# Designing a nanobody against ADP-ribosylation/crystallin J1

The starting design is a 115-residue nanobody modelled against a bacterial protein, ADP-ribosylation/crystallin J1. All structures are computed, and each effect on binding reflects how a predictive model rates the interface, not a measurement.

Target sequence: MIAPTRLYRPVGEAELALIEAAGWRAFPPRLAEQPIFYPVLNFEYAEQIARDWNSKHEDAGVGYVVEFDLTGDPTGRWPVQIAGGRTHQELWVPAEELDAFNELIDGKIRLSATYREGRMVGKAE

Starting nanobody: QVQLVESGGALVQPGGSLRLSCAASGFTVRYTSMRWYRQAPGKEREWVAGMRPNSGFTSYEDSVKGRFTISRDDARNTVYLQMNSLKPEDTAVYYCNVYLGKDYWGQGTQVTVSS

Residues are numbered sequentially along each chain, not by an antibody scheme. The nanobody's CDR1 and CDR3 lie against target loops that carry E33 to P35, I36, Y38 and W92. CDR2 reaches the target's helical residues Y45, Q48, I49 and W53, and binder R52 forms a salt bridge with target E90. Framework residue W47 rests on target A83 and G84.

Each design is compared with the template, meaning the best design so far, which is initially the starting nanobody.

## 1. G50S

G50S, in CDR2, leaves predicted affinity about the same. The glycine has no steady target contact, and serine only grazes target A83. Elsewhere, binder R52 stops packing on target Y45, and binder S59 loses its hydrogen bond to the target's A83 backbone, at no evident net cost. The template keeps glycine.

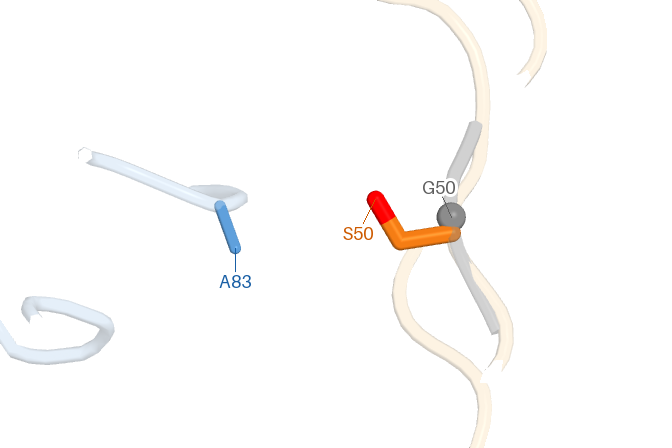
G50S near target A83, with the old side chain gray, the new one orange and target residues blue. Here and below, any dashes link polar atoms that lie close in one sampled model; only those that persist from model to model count as bonds in the text.

## 2. S55A

With S55A in CDR2, predicted affinity is essentially unchanged. Alanine packs against target W53 just as serine does, which suggests that the hydroxyl contributes little beside this aromatic ring. The change is not carried forward.

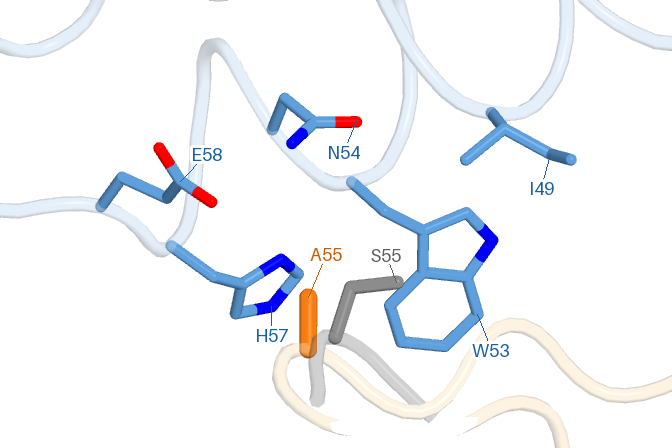
S55A with target I49, W53, N54, H57 and E58.

## 3. Y31I/Y99R

Predicted affinity falls sharply with Y31I/Y99R. In the template, Y31 of CDR1 lies against target E33 and Q34, while Y99 of CDR3 packs on target I36 and W92. The variant cannot be placed reliably on the target. It loses both aromatic rings and brings a charge to a hydrophobic patch, and either change could be responsible.

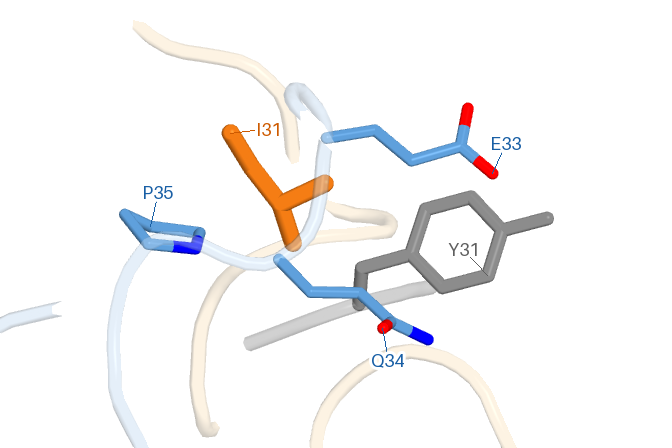
Y31I with target E33, Q34 and P35.

## 4. S33D/F57G

S33D/F57G is predicted to impair binding severely, and no dependable complex emerges. Binder S33 in CDR1 normally packs on target Y38, and F57 in CDR2 covers target Y45, Q48, I49 and W53. Aspartate could be repelled by nearby target E90, while glycine removes a broad hydrophobic contact. The two effects cannot be separated here.

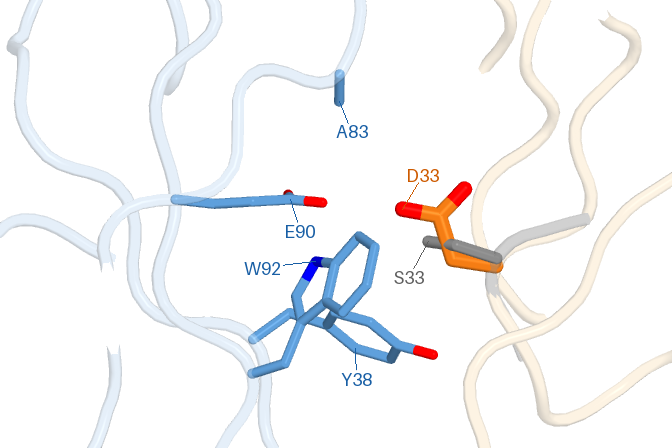
S33D with target Y38, A83, E90 and W92.

## 5. S33G

S33G makes no appreciable difference to predicted affinity. Glycine gives up serine's packing on target Y38 but keeps the hydrogen bond to it, which comes from the binder's backbone and needs no side chain. The serine side chain therefore seems to add little. The template stays as it is.

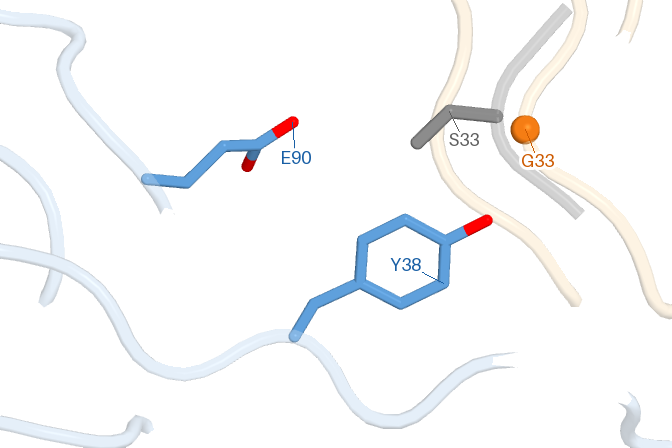
S33G with target Y38 and E90.

## 6. R30V/Y31L

The CDR1 pair R30V/Y31L is inferior by the score. Binder position 30 makes no steady target contact as either arginine or valine. At position 31, leucine still meets target E33 but loses tyrosine's contact with target Q34. A flat ring may cover this loop better, although an indirect effect of removing the arginine cannot be excluded.

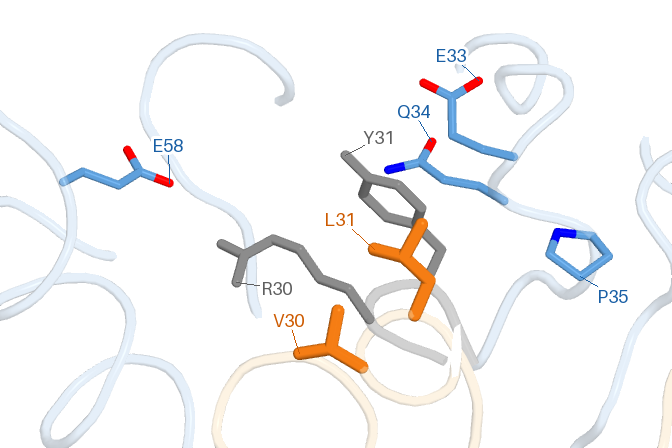
R30V/Y31L with target E33, Q34, P35 and E58.

## 7. G56L/L100F

For G56L/L100F, predicted affinity is far lower. In the template, G56 of CDR2 only brushes target W53, and L100 of CDR3 packs on target P35. The variant has no well-defined binding mode. Both changes add bulk, so crowding is plausible, as is strain from replacing a flexible loop glycine, but neither change is tested alone.

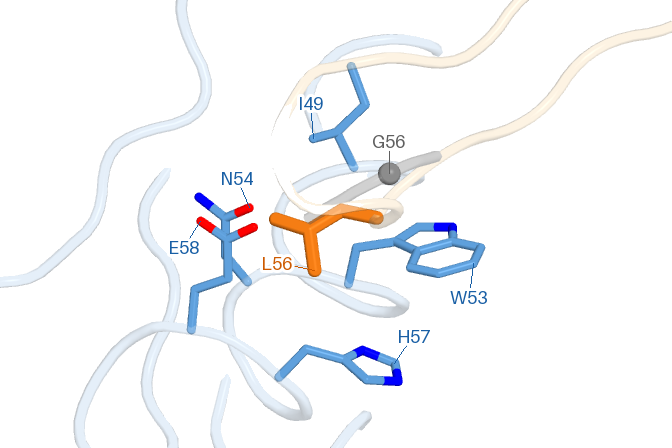
G56L, laid onto the template's pose, with target I49, W53, N54, H57 and E58.

## 8. T32A

Predicted affinity decreases with T32A. This CDR1 threonine packs against target P35, and with alanine the position of the nanobody becomes uncertain. The branched side chain probably supplies a close fit to the proline ring that a lone methyl group cannot, and it may also help shape the loop.

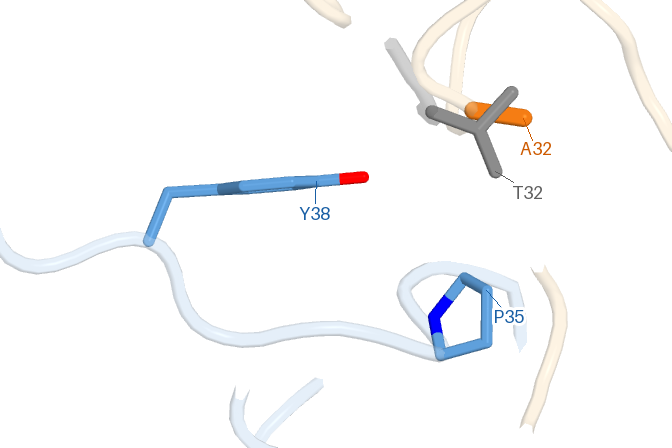
T32A with target P35 and Y38.

## 9. S33H/D103N

S33H/D103N is predicted to improve binding and becomes the template. Histidine keeps the backbone hydrogen bond and packing with target Y38, reaches target A83 and forms a hydrogen bond with target E90. In CDR3, position 103 only skims target W92, before and after losing its charge. The new contacts point toward the histidine, but the gain can be assigned only to the pair.

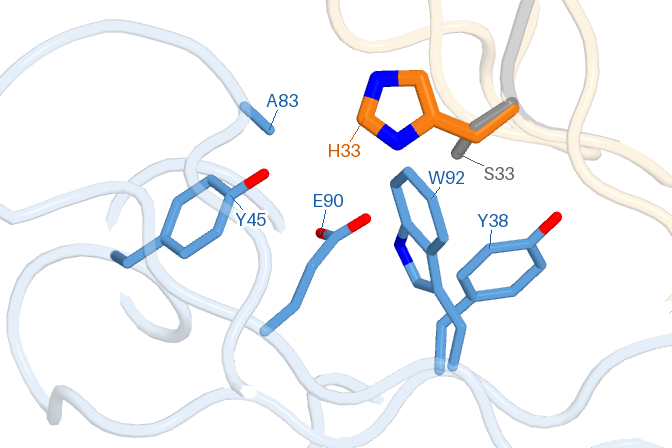
S33H with target Y38, Y45, A83, E90 and W92.

## 10. H33Q/R52Y

With H33Q/R52Y, predicted affinity falls steeply, and the complex is no longer modelled with confidence. The template's H33 hydrogen-bonds to target E90, while R52 in CDR2 forms a salt bridge with that glutamate and packs on target I49. Tyrosine removes a like-charge approach to target R9 but cannot make the salt bridge, and glutamine lacks histidine's ring. Either loss could matter, and the template is retained.

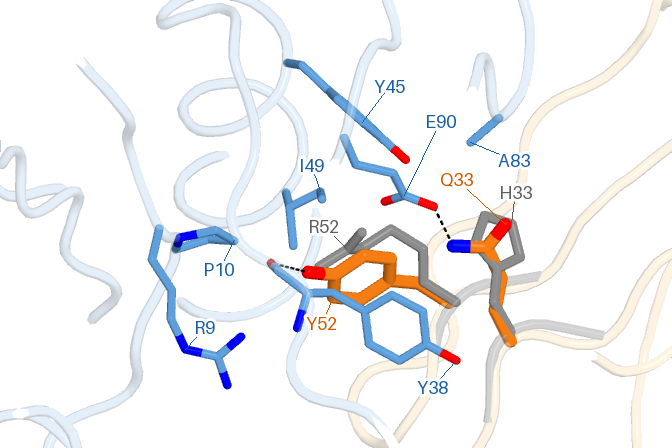
H33Q/R52Y with target R9, P10, Y38, Y45, I49, A83 and E90.

## 11. H33F

H33F produces a large rise in predicted affinity and is carried forward. Phenylalanine preserves the backbone hydrogen bond to target Y38 and the packing on target Y38 and A83. It gives up the hydrogen bond to target E90, instead packing against that residue and target W92. Filling this partly aromatic pocket with a larger, nonpolar ring appears to be worth more than the polar contact.

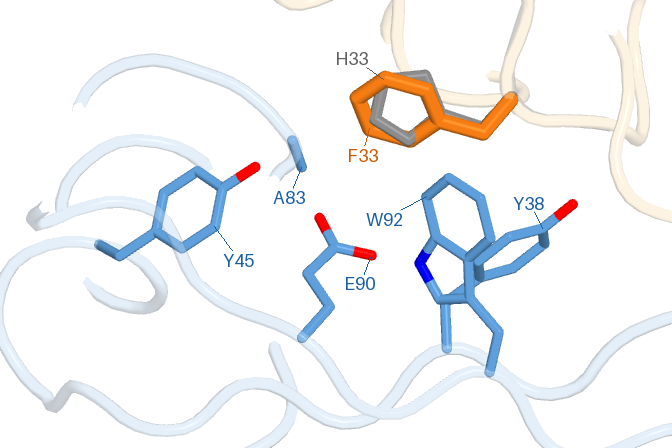
H33F with target Y38, Y45, A83, E90 and W92.

## 12. F57L

Predicted affinity is higher with F57L, which joins the template. By this stage, the CDR2 phenylalanine packs on target Q48 and I49, whereas leucine packs on target Y45 and Q48. A smaller, more flexible hydrophobic side chain may fit this helical surface better, though the exchange of neighbors does not by itself explain the gain.

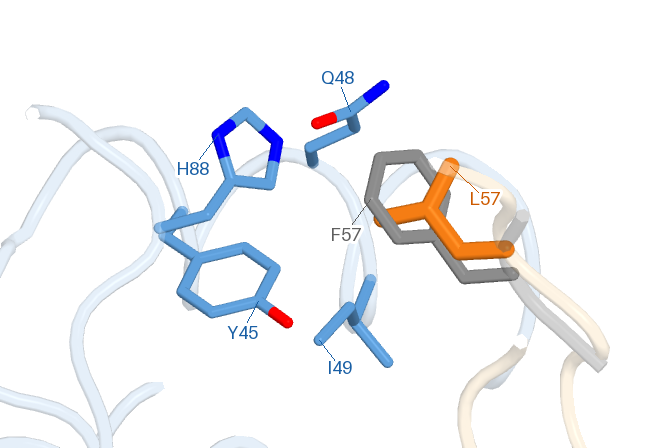
F57L with target Y45, Q48, I49 and H88.

## 13. S55E

S55E causes a large decrease in predicted affinity. Glutamate still packs on target W53, but contacts disappear elsewhere. Binder W47 leaves target I82, binder N54 leaves target W53, and binder R52 loses a hydrogen bond to the target's Y38 backbone. Since alanine is tolerated at position 55, the likely problem is glutamate's length or charge disturbing how the nanobody sits.

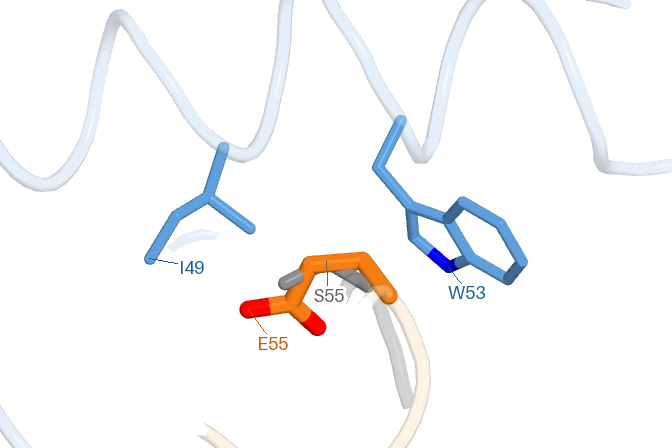
S55E with target I49 and W53.

## 14. Y31F/T32A

Y31F/T32A, in CDR1, gives a lower predicted affinity. Phenylalanine maintains tyrosine's contacts with target E33 and Q34. Alanine loses threonine's packing on target P35 and makes only a glancing contact with target Y38. Together with design 8, this suggests that the loss comes from position 32.

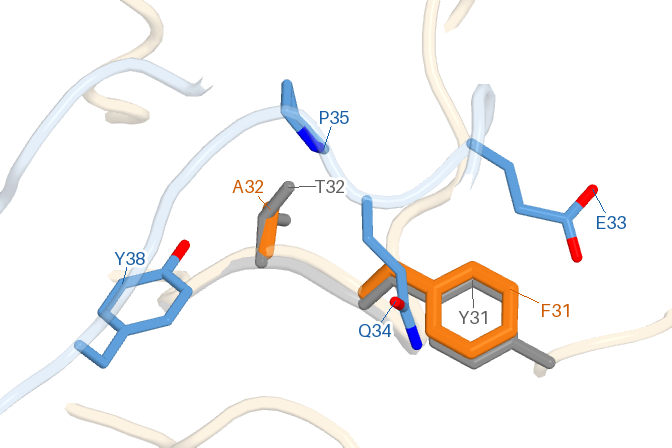
Y31F/T32A with target E33, Q34, P35 and Y38.

## 15. T32G/S55Q

The T32G/S55Q design is far inferior by the score and has no reliable placement on the target. Glycine removes the CDR1 side chain that rests on target P35, while glutamine lengthens the CDR2 side chain beside target W53. Both resemble earlier unfavorable changes, T32A and S55E, but their individual shares are unknown.

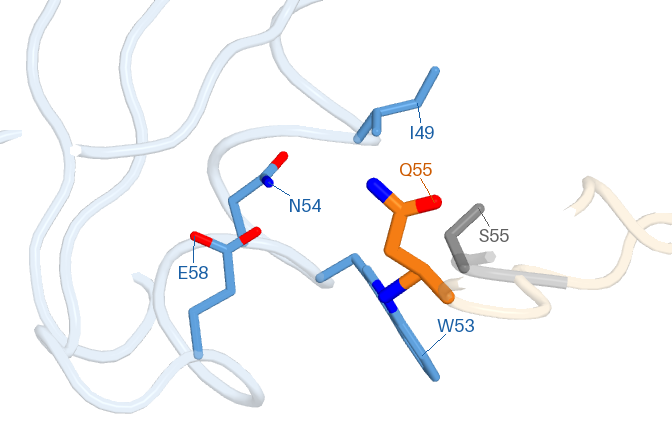
S55Q with target I49, W53, N54 and E58.

## 16. Y31F

On its own, Y31F leaves predicted affinity roughly level. The ring packs on target E33 and Q34 with or without its hydroxyl, so that group appears dispensable. This strengthens the inference that T32A accounts for the decrease in design 14. The template keeps tyrosine.

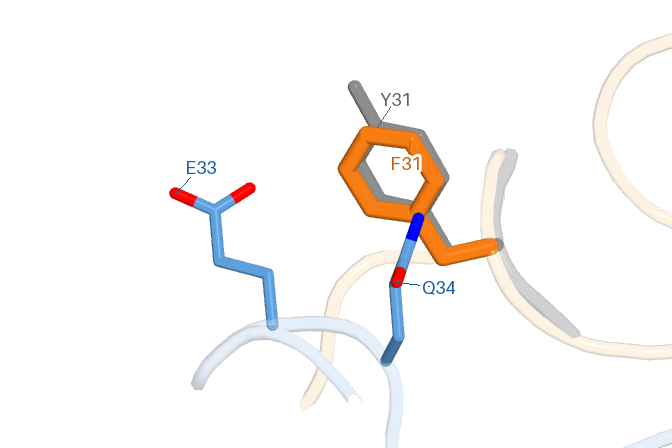
Y31F with target E33 and Q34.

## 17. N54Q

Predicted affinity holds steady with N54Q in CDR2. Asparagine packs on target W53, whereas the longer glutamine makes only light contact with target W53 and Q34. Close packing from this position seems to matter little, and the change is not adopted.

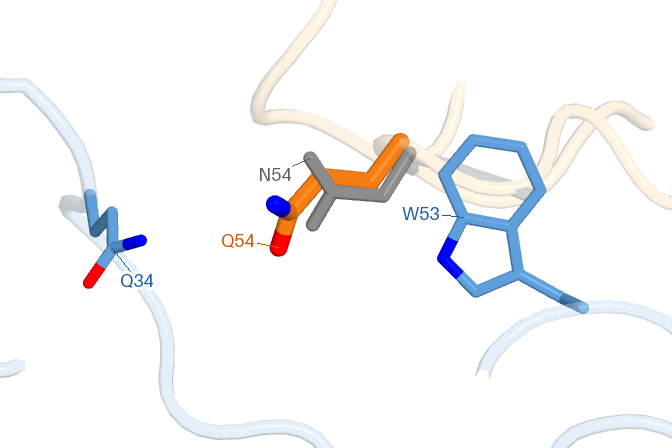
N54Q with target Q34 and W53.

## 18. R35F

R35F is predicted to impair binding greatly. The CDR1 arginine hydrogen-bonds to the backbone of target I82 and packs on target W92, and without it no convincing complex is found. Phenylalanine cannot donate that bond, and its rigid ring may fit poorly where arginine's flexible chain lies along the tryptophan. The template is unchanged.

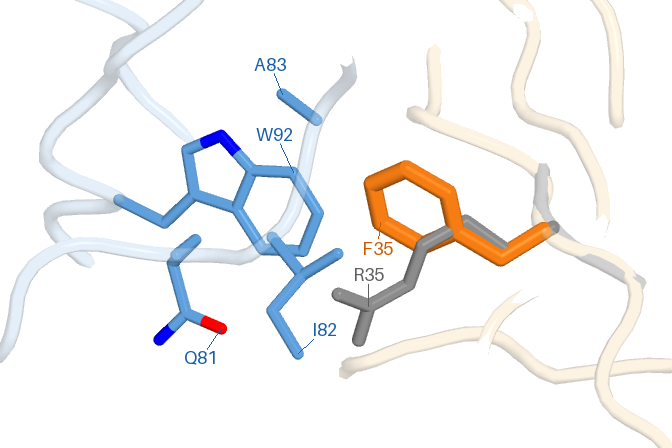
R35F, laid onto the template's pose, with target Q81, I82, A83 and W92.

## The final design

The best design overall is design 12, which carries S33F/F57L/D103N relative to the start. Its predicted affinity is far higher than the starting nanobody's, and its interface is modelled with confidence.

Final nanobody: QVQLVESGGALVQPGGSLRLSCAASGFTVRYTFMRWYRQAPGKEREWVAGMRPNSGLTSYEDSVKGRFTISRDDARNTVYLQMNSLKPEDTAVYYCNVYLGKNYWGQGTQVTVSS

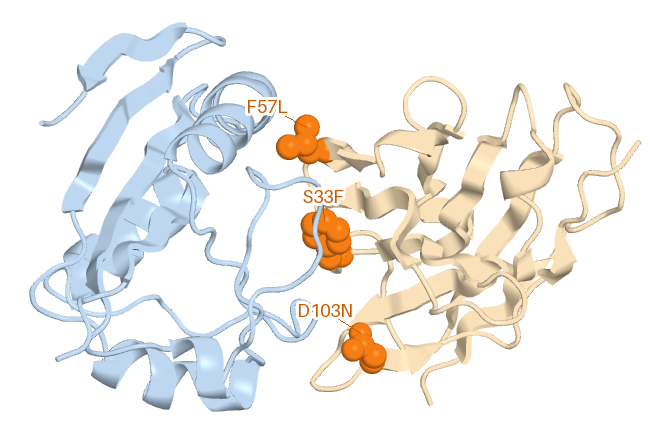
The final complex, with the target pale blue, the binder pale orange and the side chains that differ from the start shown as orange spheres.

## What this target wants from a binder

The predictions favor a nonpolar aromatic ring at binder position 33, packed among target Y38, A83, E90 and W92, with its backbone hydrogen-bonded to Y38. On the helical surface, they favor leucine over phenylalanine at binder position 57, against target Y45 and Q48, and a small residue such as serine or alanine at position 55, beside target W53.

They also support keeping binder T32 against target P35, and binder R35 where it reaches the target's I82 backbone and W92. Either tyrosine or phenylalanine serves at binder position 31. Binder R52 pairs with target E90 and hydrogen-bonds to target Y45 and the Y38 backbone, while binder Y99 and L100 cover target I36, W92 and P35. These three look worth keeping, although each is changed only alongside another residue. The separate value of D103N is unknown.

The predictions argue against shrinking binder position 32, putting glutamate at 55 or replacing the arginine at 35 with phenylalanine. Paired changes suggest further caution about an acidic residue at 33, glycine at 57, glutamine at 55, an aliphatic residue at 31 and added bulk at 56 or 100.